Researcher: Which surface of the target does the binder cover? The target is a TF-B3 domain-containing protein from Gossypium (cotton), possibly only one domain of it, and the binder is a nanobody. Residues are numbered straight along each chain.
Target sequence: MTEKFKVVLDQIKKEKLRFHHSGGALPTVSSDLPVRDENGRSWKFNCKSEGGNFFSLSGTEWRSFAKSKVNPMVTLYWEEDEHVYTIRVRNF
Starting nanobody: QVQLVESGGGLVRTGGSLRLSCAASGSKGSISSMKWYRQAPGLQREWIATIGRRGKTYYASSVEGRFTGSRENEETVYLYLNNLEPEDTAVYYCEVFDYREFAFYWGQGTQVTVSS

Modeller: It covers a mixed patch. The target's Leu33, Pro34, Trp78 and Tyr85 offer greasy and aromatic surface, with Ala25, Leu26 and Pro27 on a nearby loop. Around them lie charges: basic Arg36 and Lys44, acidic Asp81 and Glu82, with His83 beside the acidic pair. In the starting model, the binder's CDR3 covers the greasy part, while CDR1 and CDR2 sit mostly over the charged and polar part. All the structures and affinity outcomes here are computed from predicted interfaces, not measured, so whether any of these designs really binds is unknown.

Researcher: Take the mutant S32Y + Y58L. Ser32 is in CDR1 and Tyr58 in CDR2. How does it compare with the parent sequence?

Modeller: It is expected to reduce affinity, so the parent sequence stays as it is. There, the binder's Ser32 hydrogen-bonds to the backbone of the target's His83, and Tyr58 lies against the target's Arg36, Asn39 and Gly40. The mutant's interface is not predicted reliably enough to read new contacts. One possible reason is that Leu58 lacks the aromatic ring and hydroxyl that Tyr58 offers this polar area, but the two edits can't be separated.

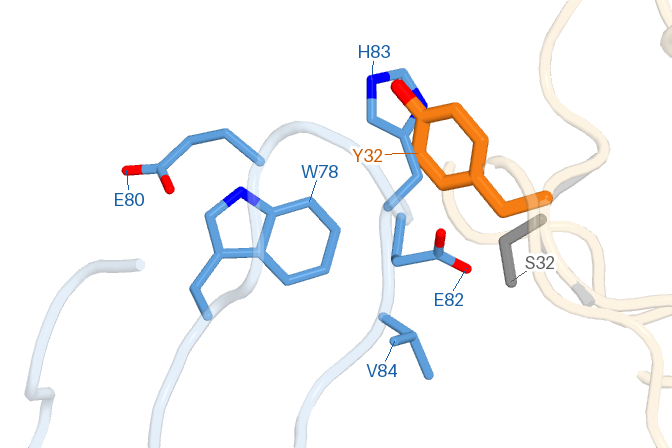
S32Y, with the old side chain gray, the new one orange and the target's residues, including Glu82, His83 and Val84, blue. Here and below, any dashes link polar atoms that lie close in one sampled model; only those that persist from model to model count as bonds in the text.

Researcher: Next, a single edit in CDR3: F97W. Phe97 rests on the target's Pro34. What does tryptophan do?

Modeller: This mutant is expected to enhance affinity, and Trp97 enters the parent sequence. The larger side chain still covers the target's Pro34 and now also reaches Leu33 and Tyr85. More aromatic surface over a greasy patch is a likely reason. Elsewhere, the binder's Arg53 gains a hydrogen bond to the backbone of Asp81, while Arg54 loses its contact with that residue.

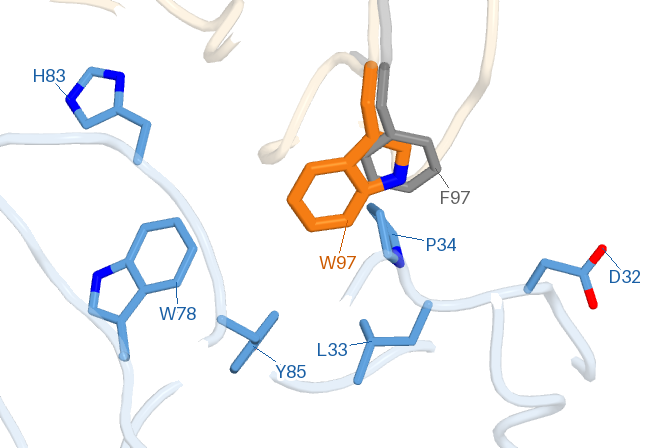
F97W beside the target's Leu33, Pro34 and Tyr85.

Researcher: Now S32L + Y58E, which puts a greasy side chain in CDR1 and an acidic one in CDR2.

Modeller: A large drop in affinity is predicted, and neither edit is kept. The new contacts can't be read with confidence. Leucine cannot make the side-chain hydrogen bond that Ser32 makes to the backbone of the target's His83, which may be part of the cost. Glu58 would carry a charge opposite to the target's Arg36, so a simple charge argument does not account for the result.

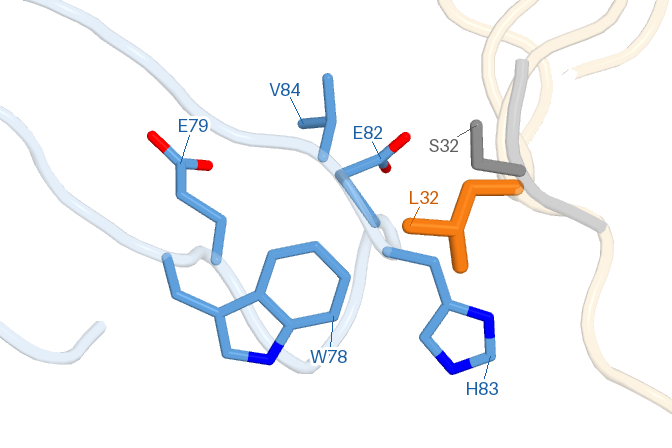
S32L near the target's Glu82, His83 and Val84.

Researcher: What about K56R + W97F? Lys56 is in CDR2, and the second edit puts phenylalanine at position 97.

Modeller: Expected affinity falls, so Trp97 stays. Position 56 has no steady contact with the target before or after, and both side chains there are basic. At 97, phenylalanine keeps the target's Pro34 but gives up Leu33 and Tyr85, and the binder's Arg53 loses its hydrogen bond to the backbone of Asp81. The smaller aromatic surface at 97 probably contributes.

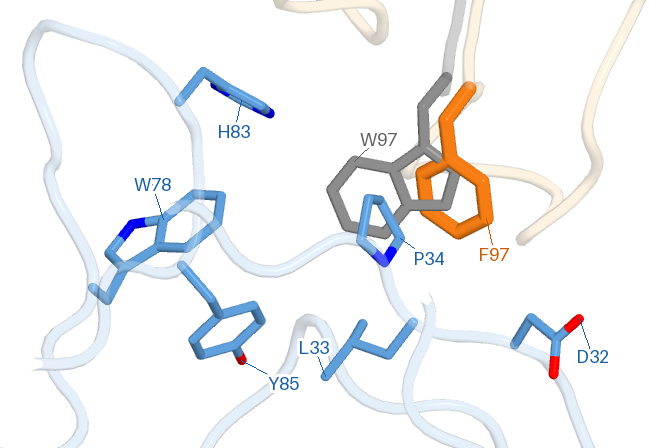
W97F beside the target's Leu33, Pro34 and Tyr85.

Researcher: Then S33D + W97F + R100K. Ser33 is in CDR1 and hydrogen-bonds to the target's Arg36; Arg100 is in CDR3.

Modeller: Predicted affinity is about unchanged, and the parent sequence is kept. Asp33 forms a salt bridge with the target's Arg36, although it also sits near Glu82, which carries the same negative charge. Phe97 again loses Leu33 and Tyr85, and position 100 has no steady contact either way. A gain at 33 may be offsetting a loss at 97, but the combination cannot prove it.

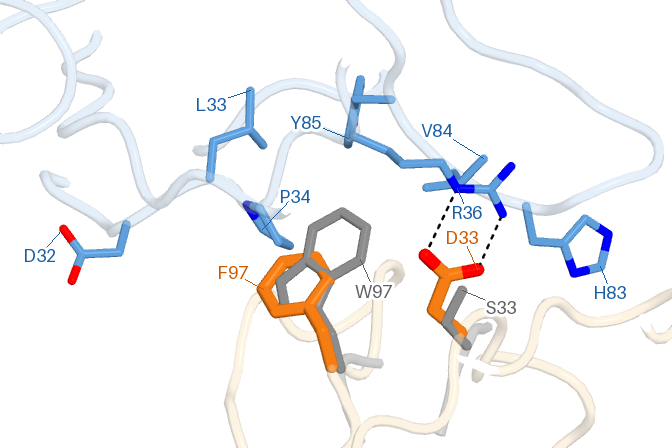
S33D and W97F, with the target's Leu33, Pro34, Arg36 and Tyr85.

Researcher: How about S33A + F104S? Phe104, in CDR3, lies against the target's Asp32, Pro34 and Lys44.

Modeller: This pair is expected to reduce affinity and is dropped. Ala33 has no polar group to hydrogen-bond with the target's Arg36, and Ser104 keeps only a slight contact with Lys44. The binder's Trp47 and Thr50 pick up contacts around the target's Gly40 and Arg41, evidently without making up the difference. Lost aromatic surface at 104 is a plausible factor, though the edits were not tried apart.

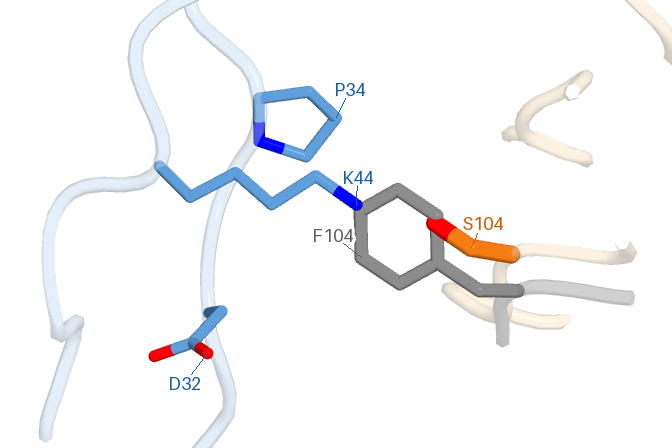
F104S near the target's Asp32, Pro34 and Lys44.

Researcher: And S32N + F102G? Phe102 is in CDR3, against the target's Leu26 and Pro27.

Modeller: Weaker binding is predicted, so both original residues remain. Asn32 preserves the hydrogen bond to the backbone of the target's His83 and its contact with that residue. Gly102, with no side chain to offer, has no steady contact with the target. The contacts therefore point towards the lost greasy surface at 102, without clearing S32N of blame.

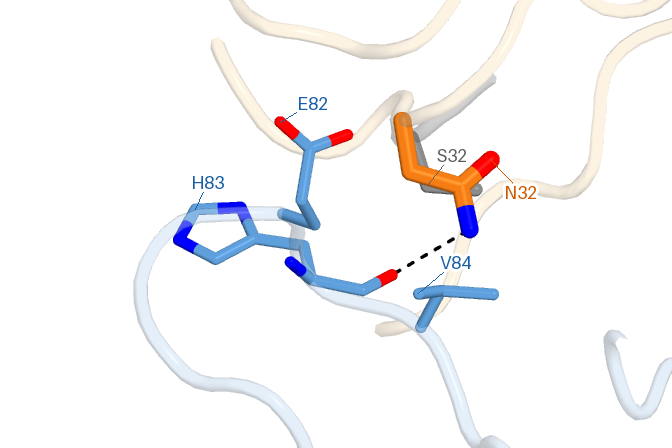
S32N near the target's Glu82, His83 and Val84.

Researcher: Consider S33D + R53K. Arg53 is in CDR2, next to the target's Asp81, Glu82 and His83.

Modeller: The mutant is expected to enhance affinity, and both edits join the parent sequence. Asp33 makes the salt bridge to the target's Arg36, again with Glu82 close by. Lys53 keeps a hydrogen bond to His83 but loses the other contacts Arg53 had with Asp81 and Glu82. The binder's Tyr58 also gains a hydrogen bond to Arg36. The opposite charges of Asp33 and Arg36 offer the likeliest explanation, but R53K came along with that change.

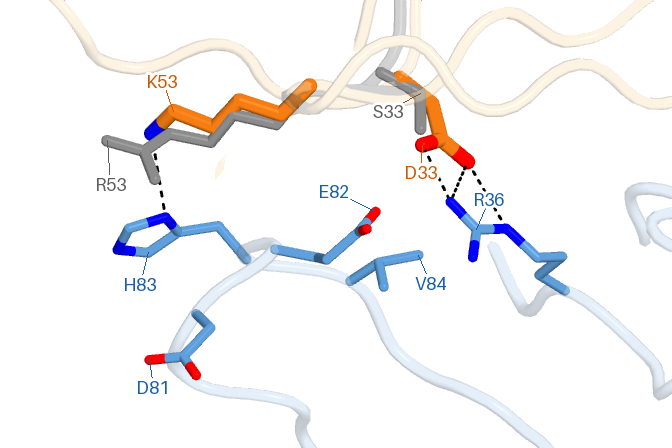
S33D and R53K, with the target's Arg36, Asp81, Glu82 and His83.

Researcher: One edit now, R54K in CDR2, where Arg54 lies against the target's Glu82.

Modeller: No real change in affinity is predicted, and Arg54 is retained. Lys54 still touches Glu82 and has the same positive charge, which fits a neutral result. The only other shift is that the binder's Trp97 loses its contact with the target's Leu33.

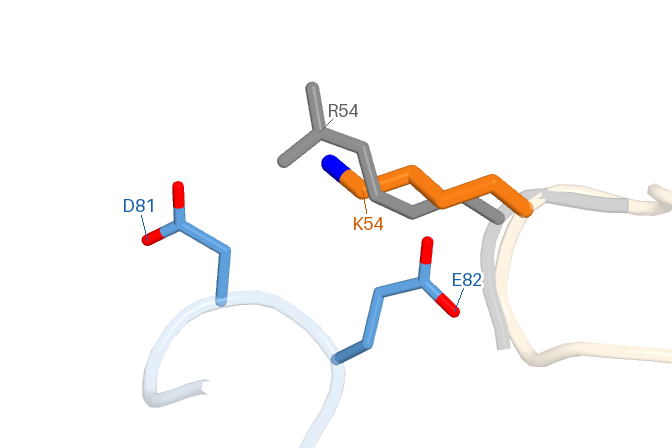
R54K beside the target's Asp81 and Glu82.

Researcher: What of Y58N + F102Y + F104L, one edit in CDR2 and two in CDR3?

Modeller: Affinity is expected to decrease, and the parent sequence stands. All three positions lose contacts: Asn58 keeps the target's Gly40 but not Arg36, Tyr102 keeps Pro27 but not Leu26, and Leu104 keeps Lys44 but not Asp32 or Pro34. Reduced aromatic surface at 58 and 104 may matter, but no single edit can be held responsible.

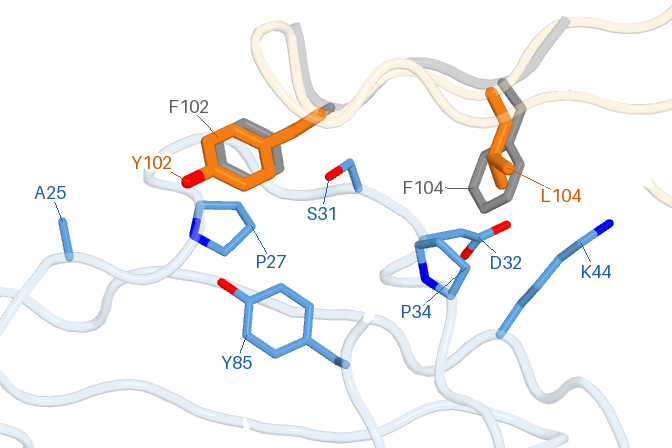
F102Y and F104L, with the target's Pro27, Asp32, Pro34 and Lys44.

Researcher: Try two large aromatics in CDR1: S32Y + D33W.

Modeller: The prediction is a large loss of affinity, so Ser32 and Asp33 both stay. New contacts can't be assigned reliably. Tryptophan has no negative charge to pair with the target's Arg36, so losing the salt bridge from Asp33 is a reasonable partial explanation. The share due to S32Y is unknown.

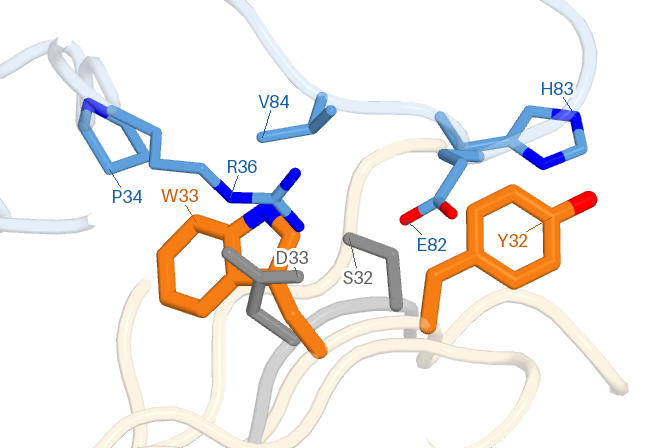
S32Y and D33W near the target's Arg36, Glu82 and His83.

Researcher: And R54N + F104K, in CDR2 and CDR3?

Modeller: It is expected to reduce affinity sharply, and neither edit is carried forward. Here too the mutant's own contacts are uncertain. Lys104 would bring a positive charge to a spot where Phe104 touches the target's Lys44, also positive, so repulsion is a likely problem. R54N also removes a positive charge near the target's Glu82, and its share cannot be separated.

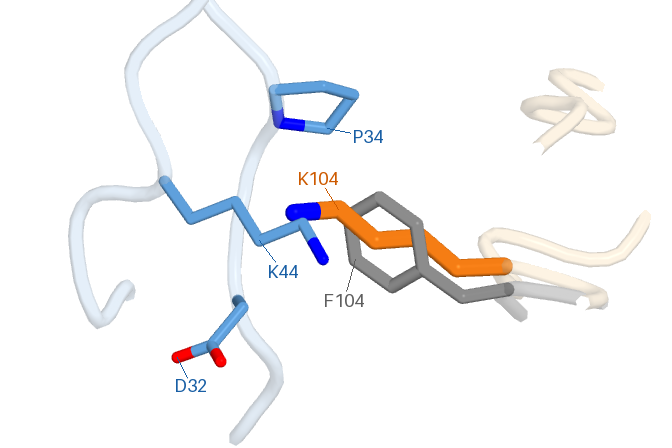
F104K near the target's Asp32, Pro34 and Lys44.

Researcher: Suppose CDR1 is stripped back with S32G + D33G.

Modeller: Lower affinity is predicted, and the parent sequence is unchanged. With no side chains at these positions, the hydrogen bond to the backbone of the target's His83 and the salt bridge to Arg36 both disappear. The binder's Lys35 also loses the target's Ser42. Lys53 gains contacts with Glu82 and His83, but they do not appear to compensate for the lost polar and charged groups.

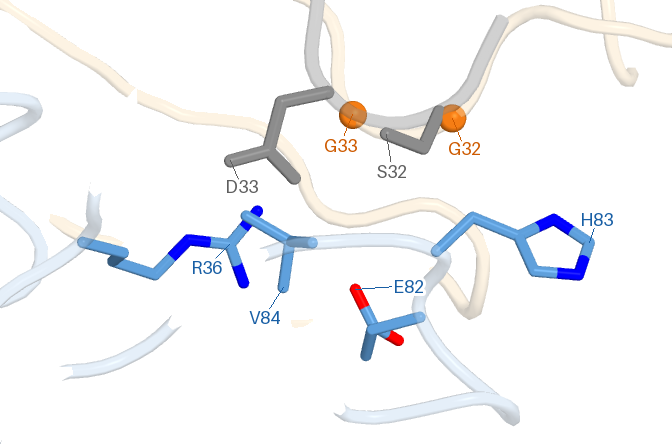
S32G and D33G near the target's Arg36, Glu82 and His83.

Researcher: Now G52S + Y99W. Gly52 is in CDR2, and Tyr99, in CDR3, touches the target's Trp78 and His83.

Modeller: This mutant is expected to enhance affinity, and both edits become part of the parent sequence. The contacts don't explain why. Ser52 makes only the same slight contacts as Gly52, with the target's Arg36 and Glu82. Trp99 keeps His83 but loses Trp78, and the binder's Ser32 and Tyr58 each lose a hydrogen bond. The binder's Phe102 does gain Leu33. Which edit matters more is open.

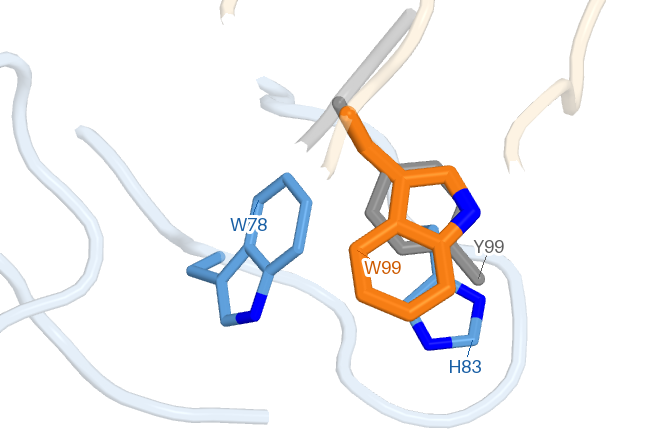
Y99W beside the target's Trp78 and His83.

Researcher: Next is K53R + R54L + W97F, with two neighbours in CDR2 and one position in CDR3.

Modeller: Affinity is expected to improve, so Arg53, Leu54 and Phe97 are all carried forward. Arg53 contacts the target's Glu82 and His83 more fully than Lys53 does, including a hydrogen bond from its own backbone to Glu82. Leu54 touches Asp81 as well as Glu82. Phe97 keeps Pro34 but gives up Trp78 and Tyr85. Among the other shifts, the binder's Ser52 now hydrogen-bonds to Glu82. The firmer CDR2 contacts may be what helps, but credit can't be divided among the edits.

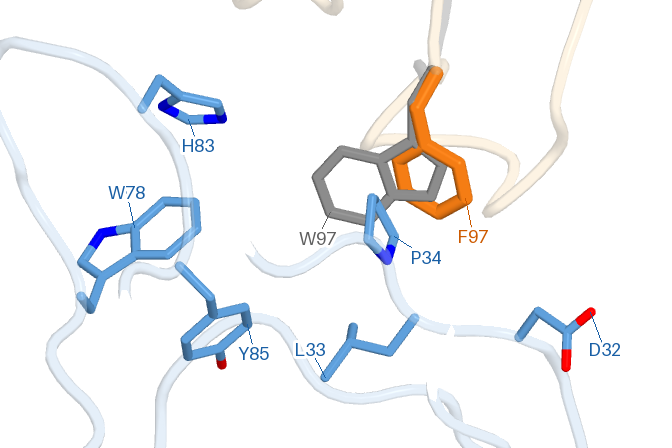
W97F beside the target's Pro34, Trp78 and Tyr85.

Researcher: Finally for position 97, F97W alone, now with Trp99 nearby in CDR3.

Modeller: A large reduction in affinity is predicted, and Phe97 stays. Trp97 does gain the target's Leu33 and Tyr85, as it did when position 99 was tyrosine. This time, though, the binder's Trp99 loses Leu33 and Pro34. Two bulky tryptophans may be competing for the same greasy patch, which would make the best residue at 97 depend on its surroundings.

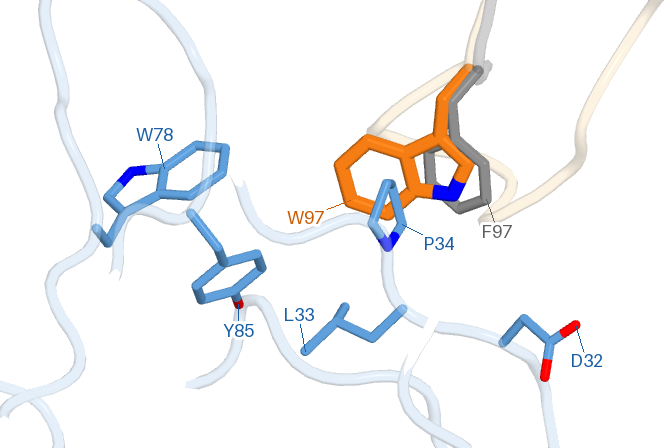
F97W beside the target's Leu33, Pro34 and Tyr85.

Researcher: So which design comes out best overall?

Modeller: The best is the parent sequence that took in K53R + R54L + W97F. It differs from the start by S33D, G52S, R54L and Y99W, since positions 53 and 97 have returned to their original residues. Its predicted affinity is far better than the start's.
Best design: QVQLVESGGGLVRTGGSLRLSCAASGSKGSISDMKWYRQAPGLQREWIATISRLGKTYYASSVEGRFTGSRENEETVYLYLNNLEPEDTAVYYCEVFDWREFAFYWGQGTQVTVSS

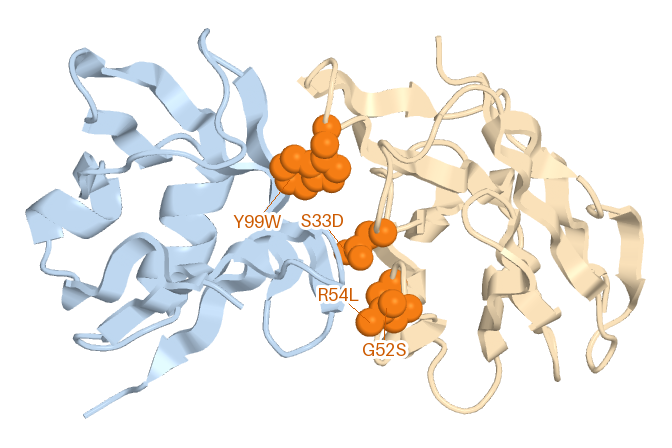
The whole complex, with the target pale blue, the binder pale orange and the side chains that differ from the start shown as orange spheres.

Researcher: What does this target want from a binder?

Modeller: In CDR1, the predictions favor a small polar residue at 32, where serine reaches the backbone of the target's His83. Every mutant replacing it does worse, though always with a second edit. At 33 they favor an acidic residue to pair with the target's Arg36; alanine, glycine and tryptophan all appear in weaker mutants.

In CDR2, Tyr58 suits the area around Arg36 and Gly40, and leucine, glutamate and asparagine all feature in losing combinations. Position 53 is less settled, because arginine and lysine each appear in improved mutants. Position 54 tolerates lysine and accepts leucine in the best design.

In CDR3, aromatic residues carry the greasy contacts. Phenylalanine is favored at 102, near Ala25, Leu26 and Pro27, and at 104, near Pro34 and Lys44, where a positive charge looks especially risky. Glu95 pairs with Lys44 throughout and was never varied. Positions 97 and 99 are best chosen together: tryptophan at 97 helps beside Tyr99, but with Trp99 in the best design, phenylalanine is strongly preferred.

The things to avoid are losing the negative charge facing Arg36, trimming the aromatics at 102 and 104, and assuming that a larger side chain always helps.